The target is ZapA, a bacterial cell division protein. The site on it is a mostly helical surface with a short strand at one edge, and the binder is an 87-residue miniprotein of three helices and a short strand of its own.

Target sequence: MCIKTSLNIIEEKLIGENSIPIKIHVGSGVDEDDYLLLRKAILHAIEYYQDKKEVPKKLALAFVNISNYFFISKDSPYSEKEMIMIENIGNELSELGEKLFS

Starting binder sequence: SEEEEELRRIIEKVKEILPLINKLIEFIKSNGDDSVVPKPDEFKEIISLIFKEFRELRELIKKAGGNSEELKKVQKEIFREVIEALR

In silico complex, binder last:
Amino acid sequence: MCIKTSLNIIEEKLIGENSIPIKIHVGSGVDEDDYLLLRKAILHAIEYYQDKKEVPKKLALAFVNISNYFFISKDSPYSEKEMIMIENIGNELSELGEKLFS
Amino acid sequence: SEEEEELRRIIEKVKEILPLINKLIEFIKSNGDDSVVPKPDEFKEIISLIFKEFRELRELIKKAGGNSEELKKVQKEIFREVIEALR
């Protein structure tokens, strides 16, 4: 997987109109295969950018948006199991974001 | 009440986080070109502080058992500001 492909996946799954945060926010749930694809792309970006002096502007802004995962309303349509999964995704994405920009 | 105190702490934490996000957006707009932004110590400090504050907010929300309508409004504003910055 090249870095351009990883950045496109991150843009699509974190910032796009069908991104994971938007789906969660509107009550559409979480596609685990989408998350696994996103996670792999982020891990590749971490490895690629760890020794770089610059990052793509969109990548930096995308990770600010991740924090919205932690504001899921208690009166949302999600089951307890789904809410736990969403929290775990938010925790992991936060950890990956810190590694990316460290 | 205890519930009111927990909500107040959550709202105060959100009020601390929003200026940090705006500072990051201003940094990105001021210090990069259309495609890249540099990673000096200031950038890394802003990012690290934002993630730390969101971890603390998450713990407060979990202790309180959810979020309120006030927090929904702030969440929507943060999301909208990030989307506008990506245009």

All structures and effects described here come from computation, and none has been measured in an experiment. Each mutant is compared with the baseline, the best design up to that point. Mutations are always in the binder, and target residues are marked as ZapA's.

The first mutant combines F43Q and L57M, and it is predicted to impair binding. Both positions are in helix 2, where Phe43 rests against ZapA's Ala60 and Phe101, and Leu57 against ZapA's Phe71. The mutant cannot be placed reliably on the target, so its contacts are unknown. Replacing a ring with a polar amide at a hydrophobic patch is a plausible cause, but the two mutations cannot be separated.

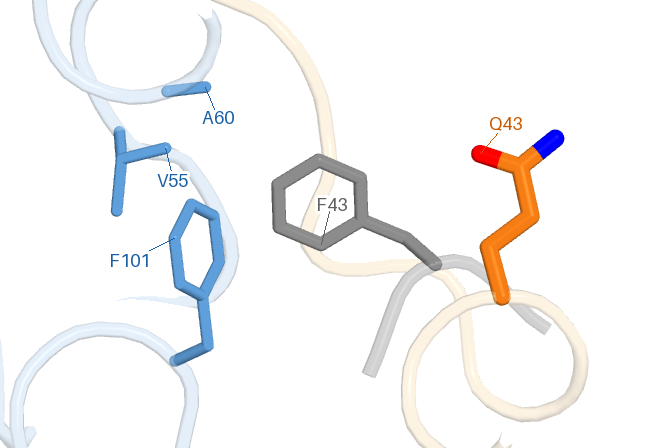
F43Q near ZapA's Val55, Ala60 and Phe101, with the old side chain in gray, the new one in orange and target residues in blue. The close-ups each come from a single predicted structure, whose polar contacts are dashed; the text goes by what most predictions agree on, which may be fewer bonds.

N67E, in the loop after helix 2, leaves predicted affinity about the same. Asn67 has no lasting contact with the target, whereas Glu67 forms a backbone-to-backbone hydrogen bond with ZapA's Ile72. That bond makes no use of the new carboxylate, and small contacts elsewhere are both gained and lost. The starting design remains the baseline.

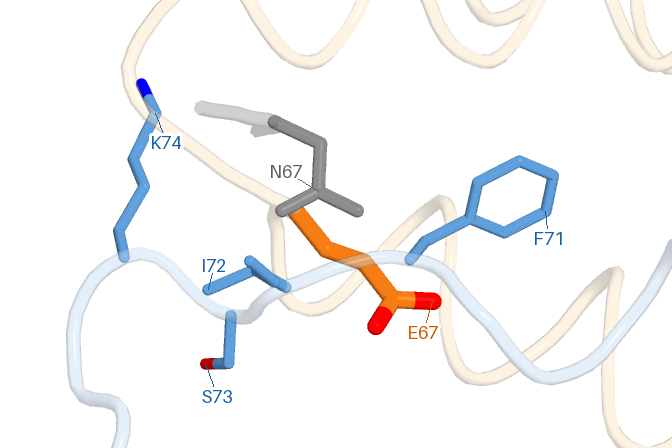
N67E beside ZapA's Phe71, Ile72, Ser73 and Lys74.

S35D, in the loop before the binder's strand, is predicted to be tolerated, with no gain. Serine and aspartate make the same main-chain hydrogen bond with ZapA's Lys57. Opposite charges help most when the side chains meet, and no salt bridge forms here.

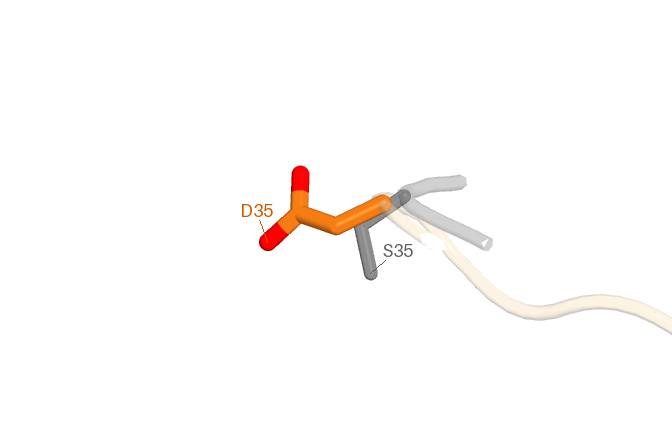
S35D, with no target residue near enough to be drawn.

With L57Y in helix 2, the modelled interaction is essentially unchanged. Tyrosine lies against ZapA's Phe71 just as leucine does, while the binder's Ile61 loses touch with that ring. The larger side chain may simply take over surface that its neighbor already covered, and it is not kept.

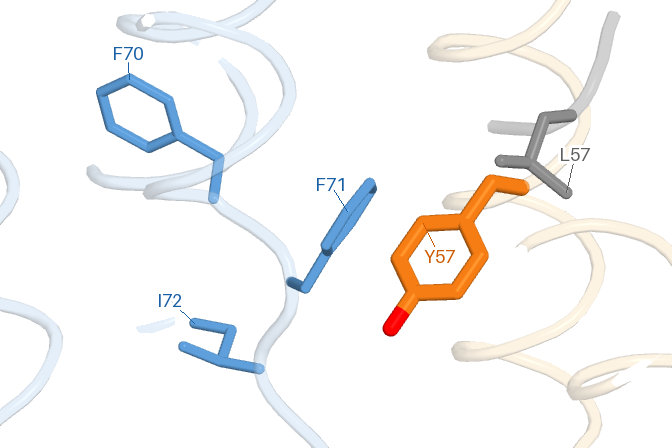
L57Y next to ZapA's Phe70, Phe71 and Ile72.

The pair V37Y and K62H has a neutral predicted effect. Position 37, in the strand, retains its backbone pairing with ZapA's Val55, and the tyrosine adds side-chain contact with that residue and ZapA's Lys57. Position 62, in helix 2, only grazes ZapA's Glu87 as either lysine or histidine. The extra contact brings no net benefit in this combination.

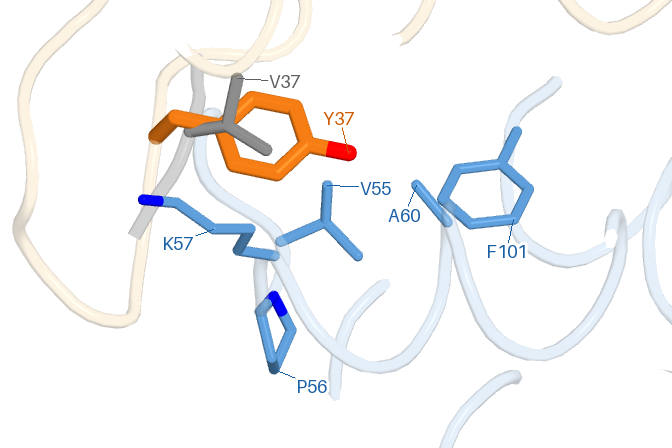
V37Y among ZapA's Val55, Pro56, Lys57, Ala60 and Phe101.

V82K, in helix 3, makes little difference to predicted affinity. Val82 touches ZapA's hydrophobic Val64, whereas the long, charged lysine lies against ZapA's Asn68. The binder settles into a somewhat different position, gaining backbone hydrogen bonds to ZapA's Lys57 and losing the contact between Leu86 and ZapA's Leu61. These changes may offset one another.

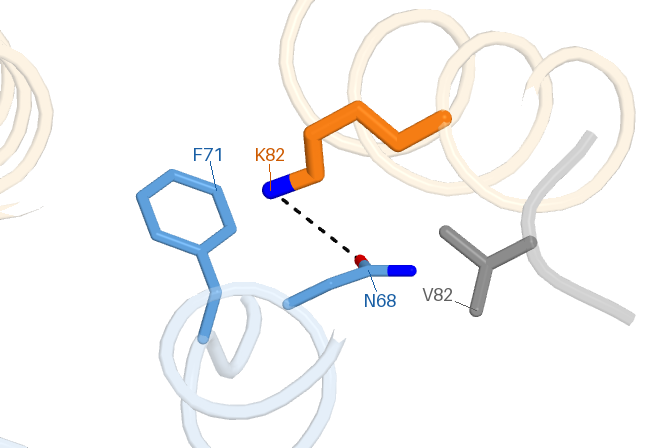
V82K near ZapA's Asn68 and Phe71, with the old binder overlaid on the new pose.

I47V, in helix 2, is predicted to neither improve nor impair binding. Valine is one carbon smaller than isoleucine but still reaches ZapA's Phe101, which suggests that the missing carbon contributes little. The baseline is still the starting design.

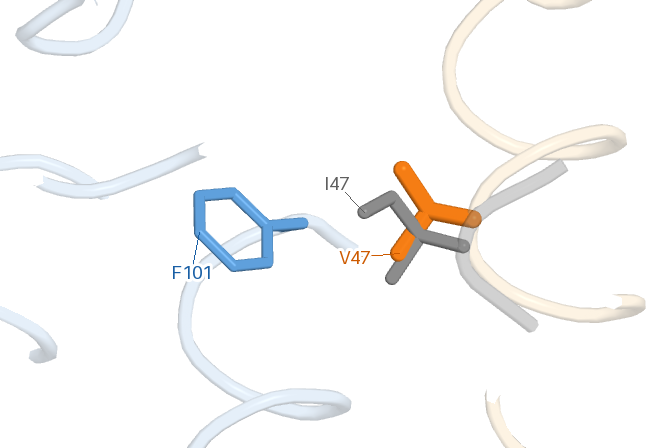
I47V beside ZapA's Phe101.

Mutating helix 3 with K72L and F79Q together leaves the modelled interaction about as strong as before. Leu72 gives up the lysine's salt bridge with ZapA's Asp75 and finds no regular partner. Phe79 lies against ZapA's Asn65 and Asn68, while Gln79 only brushes ZapA's Asn65 and Tyr69. Neither original contact seems essential, perhaps because exposed salt bridges and rings on polar surfaces often contribute little.

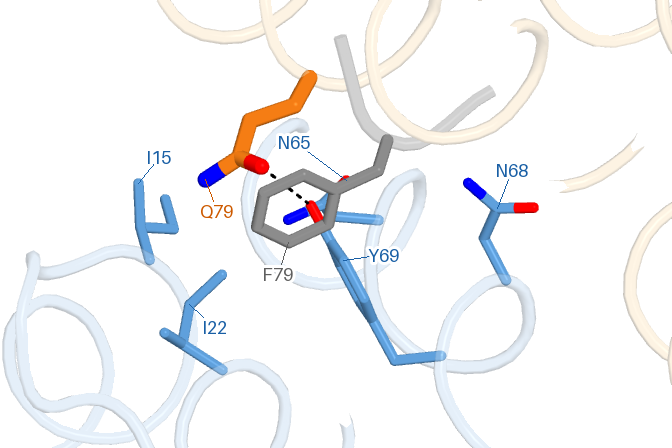
F79Q near ZapA's Ile15, Ile22, Asn65, Asn68 and Tyr69.

I47Y, in helix 2, is predicted to improve binding. Isoleucine touches only ZapA's Phe101, but tyrosine also reaches ZapA's Phe63, Gly97 and Glu98 and hydrogen-bonds to the backbone of ZapA's Ser94. Glycine has no side chain and so leaves room on a helix surface, which the ring appears to fill while anchoring its polar tip. Together with the neutral valine result, this suggests that the smaller residues leave useful space empty. I47Y enters the baseline.

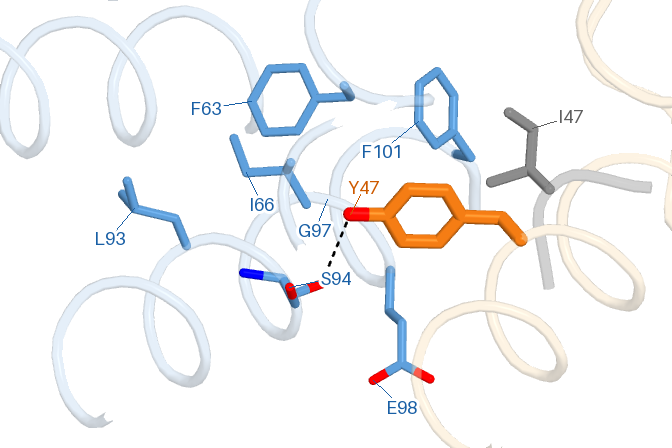
I47Y among ZapA's Phe63, Ser94, Gly97, Glu98 and Phe101.

I78E, in helix 3, is predicted to be tolerated but brings no advantage. In the current baseline, Ile78 touches ZapA's Asn68, and the glutamate makes no persistent contact. A charged group that can remain in water costs little, and the lost contact is probably a minor one. Isoleucine stays.

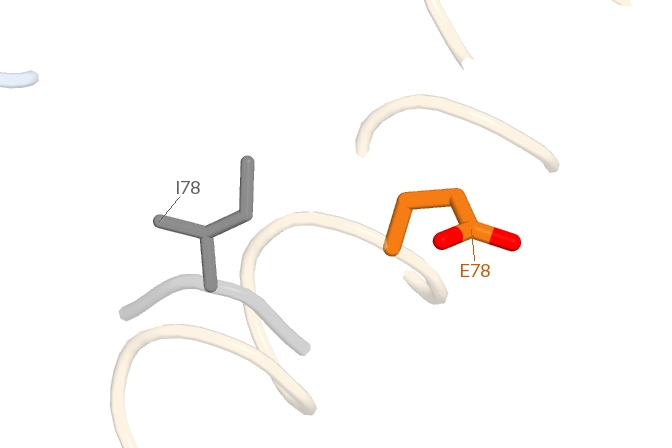
I78E with the old binder overlaid on the new pose and no target residue close enough to be drawn.

For I83T, also in helix 3, predicted affinity is higher. Ile83 makes only glancing contact with ZapA's Tyr69, and Thr83 is similarly light on ZapA's Asn65 and Asn68. Elsewhere, the backbone of Ala64 gains a hydrogen bond to ZapA's Lys74, and Lys72 loses its salt bridge. A small polar residue may suit the two asparagines better, although such faint contacts do not really explain the gain. The baseline now carries I47Y and I83T.

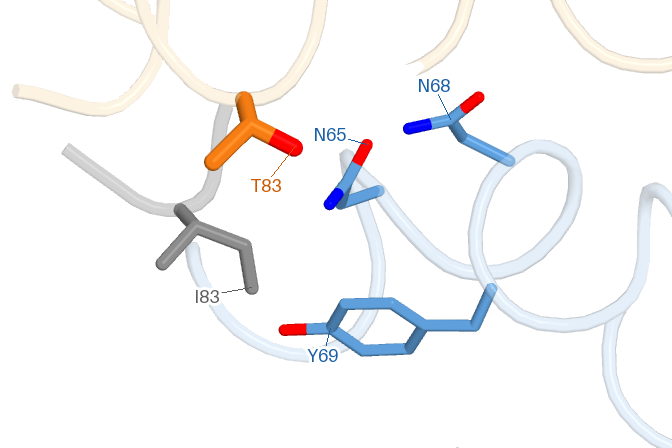
I83T near ZapA's Asn65, Asn68 and Tyr69.

I25R and Q75L together have a negative predicted effect. In helix 1, Ile25 sits against ZapA's Val64, whereas arginine only skims that residue and ZapA's Leu61. In helix 3, Gln75 touches ZapA's Phe71 and Ser73 and hydrogen-bonds to the backbone of ZapA's Ile72 and Lys74, and leucine keeps none of this. One mutation brings a charge to a hydrophobic patch and the other removes an amide from its polar partners, so either could be responsible.

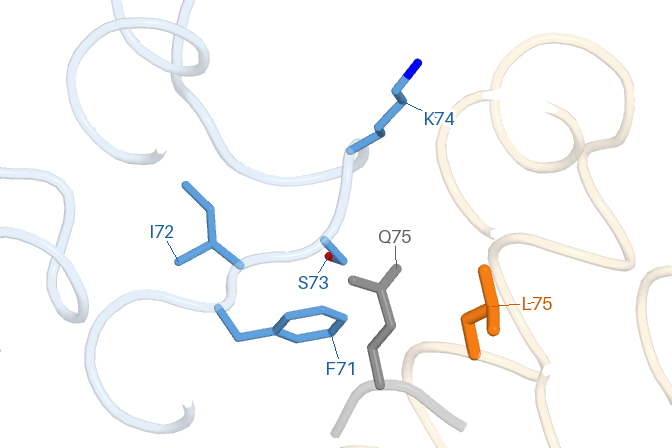
Q75L beside ZapA's Phe71, Ile72, Ser73 and Lys74.

With L57H and L86V, the modelled interaction gets much weaker. His57 fails to hold the leucine's contact with ZapA's Phe71. Near the end of helix 3, Leu86 touches ZapA's Val64 and Asn65, and valine touches ZapA's Val64 and Ile15. Since tyrosine is tolerated at position 57 and keeps its contact, the trouble may be histidine's polarity more than its ring shape. The shorter residue at position 86 could also contribute.

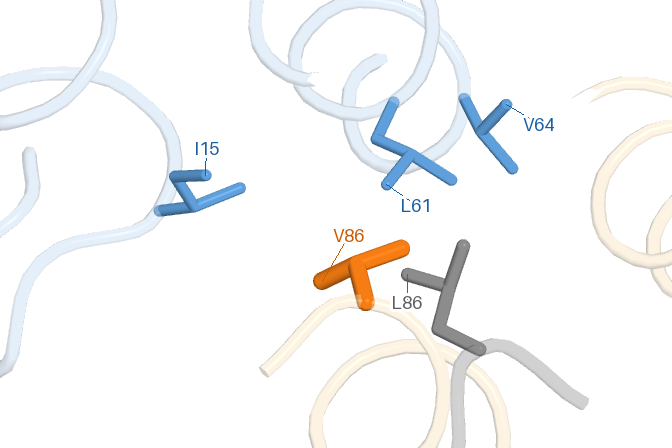
L86V near ZapA's Ile15, Leu61 and Val64, with the old binder overlaid on the new pose.

The combination of L24K and F54H is predicted to impair binding severely. In the baseline, Leu24 of helix 1 covers ZapA's Val64, and Phe54 of helix 2 lies against ZapA's Ser67, Asn68 and Phe71. No trustworthy arrangement of the complex emerges for the mutant. Both mutations put polar groups where nonpolar ones meet the target, and shielding such groups from water is costly, though the share of each is unknown.

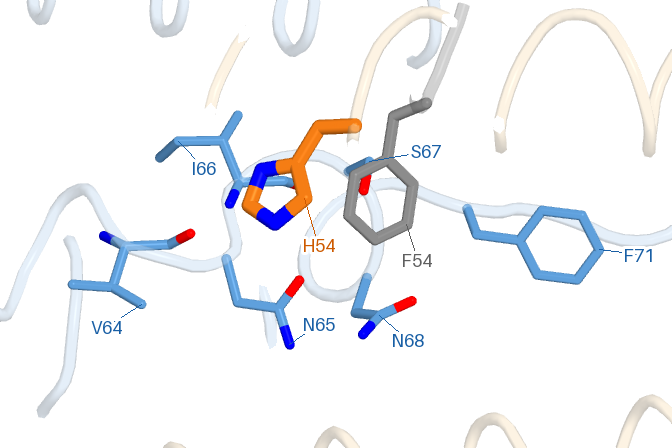
F54H among ZapA's Val64, Asn65, Ile66, Ser67, Asn68 and Phe71.

Y47F is predicted to be damaging. The phenylalanine still touches ZapA's Phe63 and Phe101 and adds ZapA's Val64, but it loses the hydrogen bond to ZapA's Ser94 and the contacts with ZapA's Gly97 and Glu98. Because the side chains differ only by a hydroxyl, this mutant isolates that group's value. The hydroxyl probably helps seat the ring as well as forming a bond, and Tyr47 is retained.

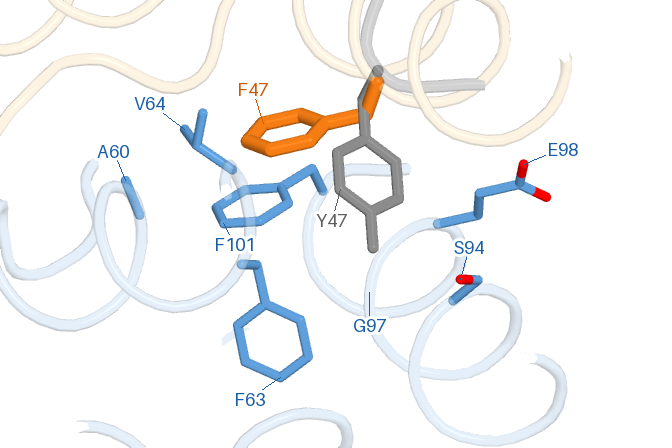
Y47F among ZapA's Phe63, Val64, Ser94, Gly97, Glu98 and Phe101.

Predicted affinity is lower with I21T and F43L. Position 21, in helix 1, is at the margin of ZapA's Val64 before and after. Leu43, however, only just reaches ZapA's Phe101, where Phe43 fits against both that ring and ZapA's Ala60. Nearby Tyr47 also loses its hydrogen bond. The contacts point toward position 43, as the F43Q mutant might also suggest, but neither replacement is tested alone.

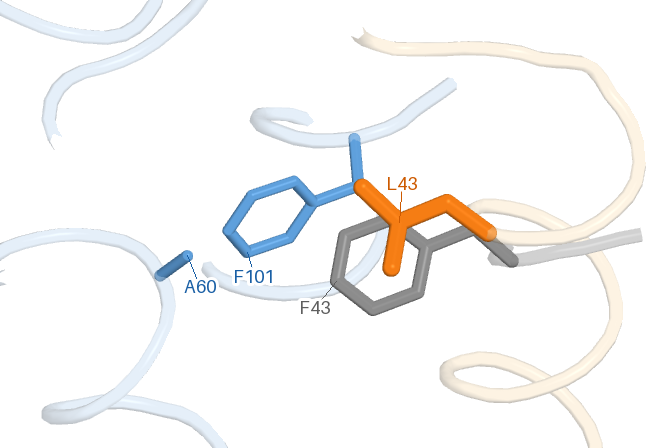
F43L beside ZapA's Ala60 and Phe101.

The predicted effect of D33H, in the loop after helix 1, is negative. Histidine preserves the backbone hydrogen bond to ZapA's Lys57, although Ile28 loses its own bond to that lysine and two contacts at the far end of the site disappear. Aspartate may help shape the loop or attract the lysine from a distance, but the direct contacts leave the result unexplained. Asp33 stays.

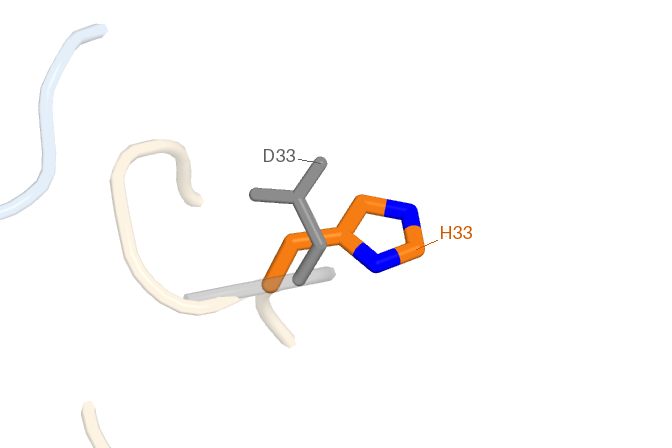
D33H, with no target residue within drawing range.

F54L and R58Q, one turn apart in helix 2, are together predicted to be advantageous. Leu54 keeps the contacts with ZapA's Ser67 and Phe71 and exchanges ZapA's Asn68 for the hydrophobic Ile72. Gln58 gives up the arginine's salt bridge with ZapA's Glu87, stays against ZapA's Phe71 and hydrogen-bonds to the backbone of ZapA's Phe70.

Nearby, Phe51 gains contact with ZapA's Ile66 and Ser67, while Tyr47 now touches ZapA's Ser94 without hydrogen-bonding to it. The two smaller side chains may let the helix fit more closely, though neither can be credited alone. Both join I47Y and I83T in the baseline.

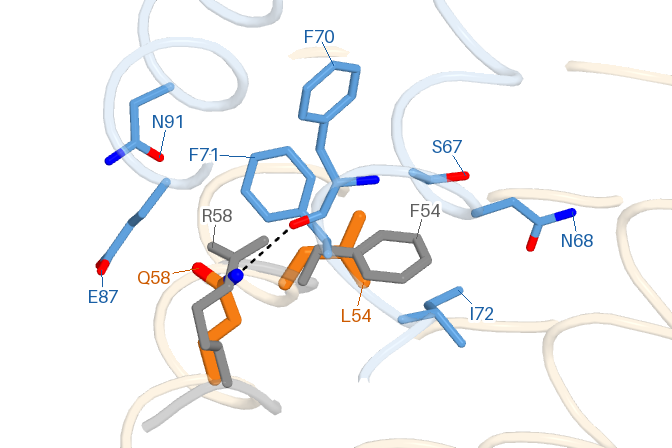
F54L and R58Q near ZapA's Ser67, Asn68, Phe70, Phe71, Ile72 and Glu87.

F51Y, in helix 2, makes the modelled interaction far weaker. Phe51 nestles among ZapA's Ile66, Ser67, Phe71 and Ser94. Tyrosine adds hydrogen bonds to the backbone of ZapA's Phe63 and Ser67 but touches ZapA's Phe70 in place of Phe71, and the binder's Tyr47, Ser48 and Leu54 each lose a contact. The likely explanation is that this pocket is already full, so that fitting a hydroxyl disturbs the neighbors. New hydrogen bonds do not guarantee a better interface, and Phe51 is kept.

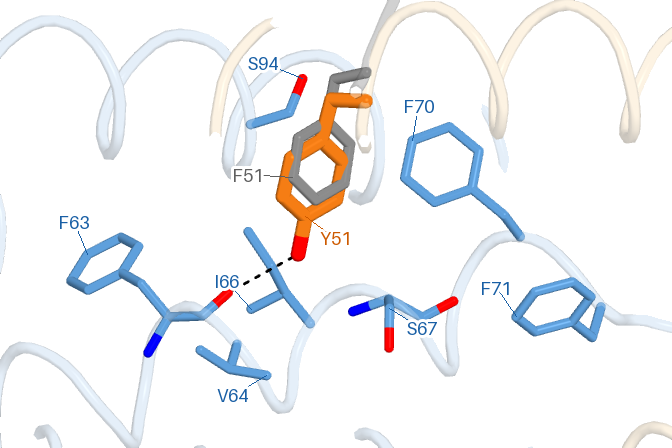
F51Y among ZapA's Phe63, Ile66, Ser67, Phe70, Phe71 and Ser94.

The best design overall carries I47Y, F54L, R58Q and I83T. Its predicted affinity is much higher than that of the starting design, and its interface is modelled with confidence. In this model, Tyr47 hydrogen-bonds to the backbone of ZapA's Phe63, and Thr83 to ZapA's Asn68.

Final binder sequence: SEEEEELRRIIEKVKEILPLINKLIEFIKSNGDDSVVPKPDEFKEIYSLIFKELRELQELIKKAGGNSEELKKVQKEIFREVTEALR

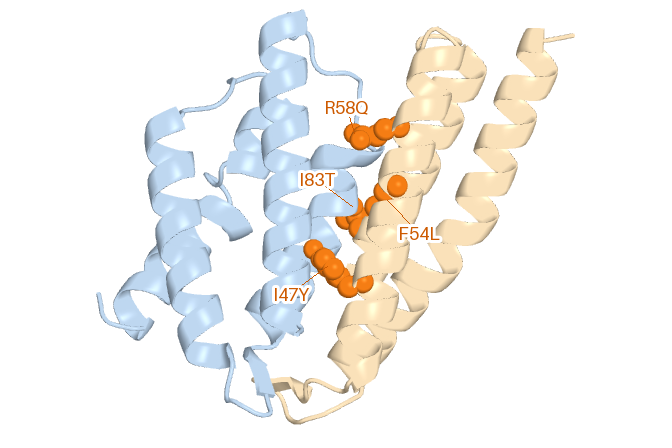
The final complex, with ZapA in pale blue, the binder in pale orange and the side chains that differ from the start as orange spheres.

Against this site, the predictions favor a binder whose helix 2 fills the hydrophobic surface running from ZapA's Phe101 past Phe63 to Phe71. The clearest preferences are tyrosine at position 47, which offers both reach and a hydroxyl, and phenylalanine at 51, where the same hydroxyl is strongly disfavored. Leucine at 54 and glutamine at 58 are favored as a pair. Paired mutations also suggest keeping phenylalanine at 43, a largely hydrophobic residue at 57, and nonpolar residues at 24, 25 and 86 over ZapA's Leu61 and Val64.

At the edges, the models favor threonine at 83, aspartate at 33 and probably glutamine at 75. The binder's strand and the loop before it hold ZapA's Val55 and Lys57 largely through the backbone, and positions 35, 37, 67, 72, 78, 79 and 82 accept the substitutions tried without predicted benefit. The changes to avoid are those that put charged or strongly polar groups on the hydrophobic patches, shrink a ring that already fits, or give up close packing for an extra hydrogen bond.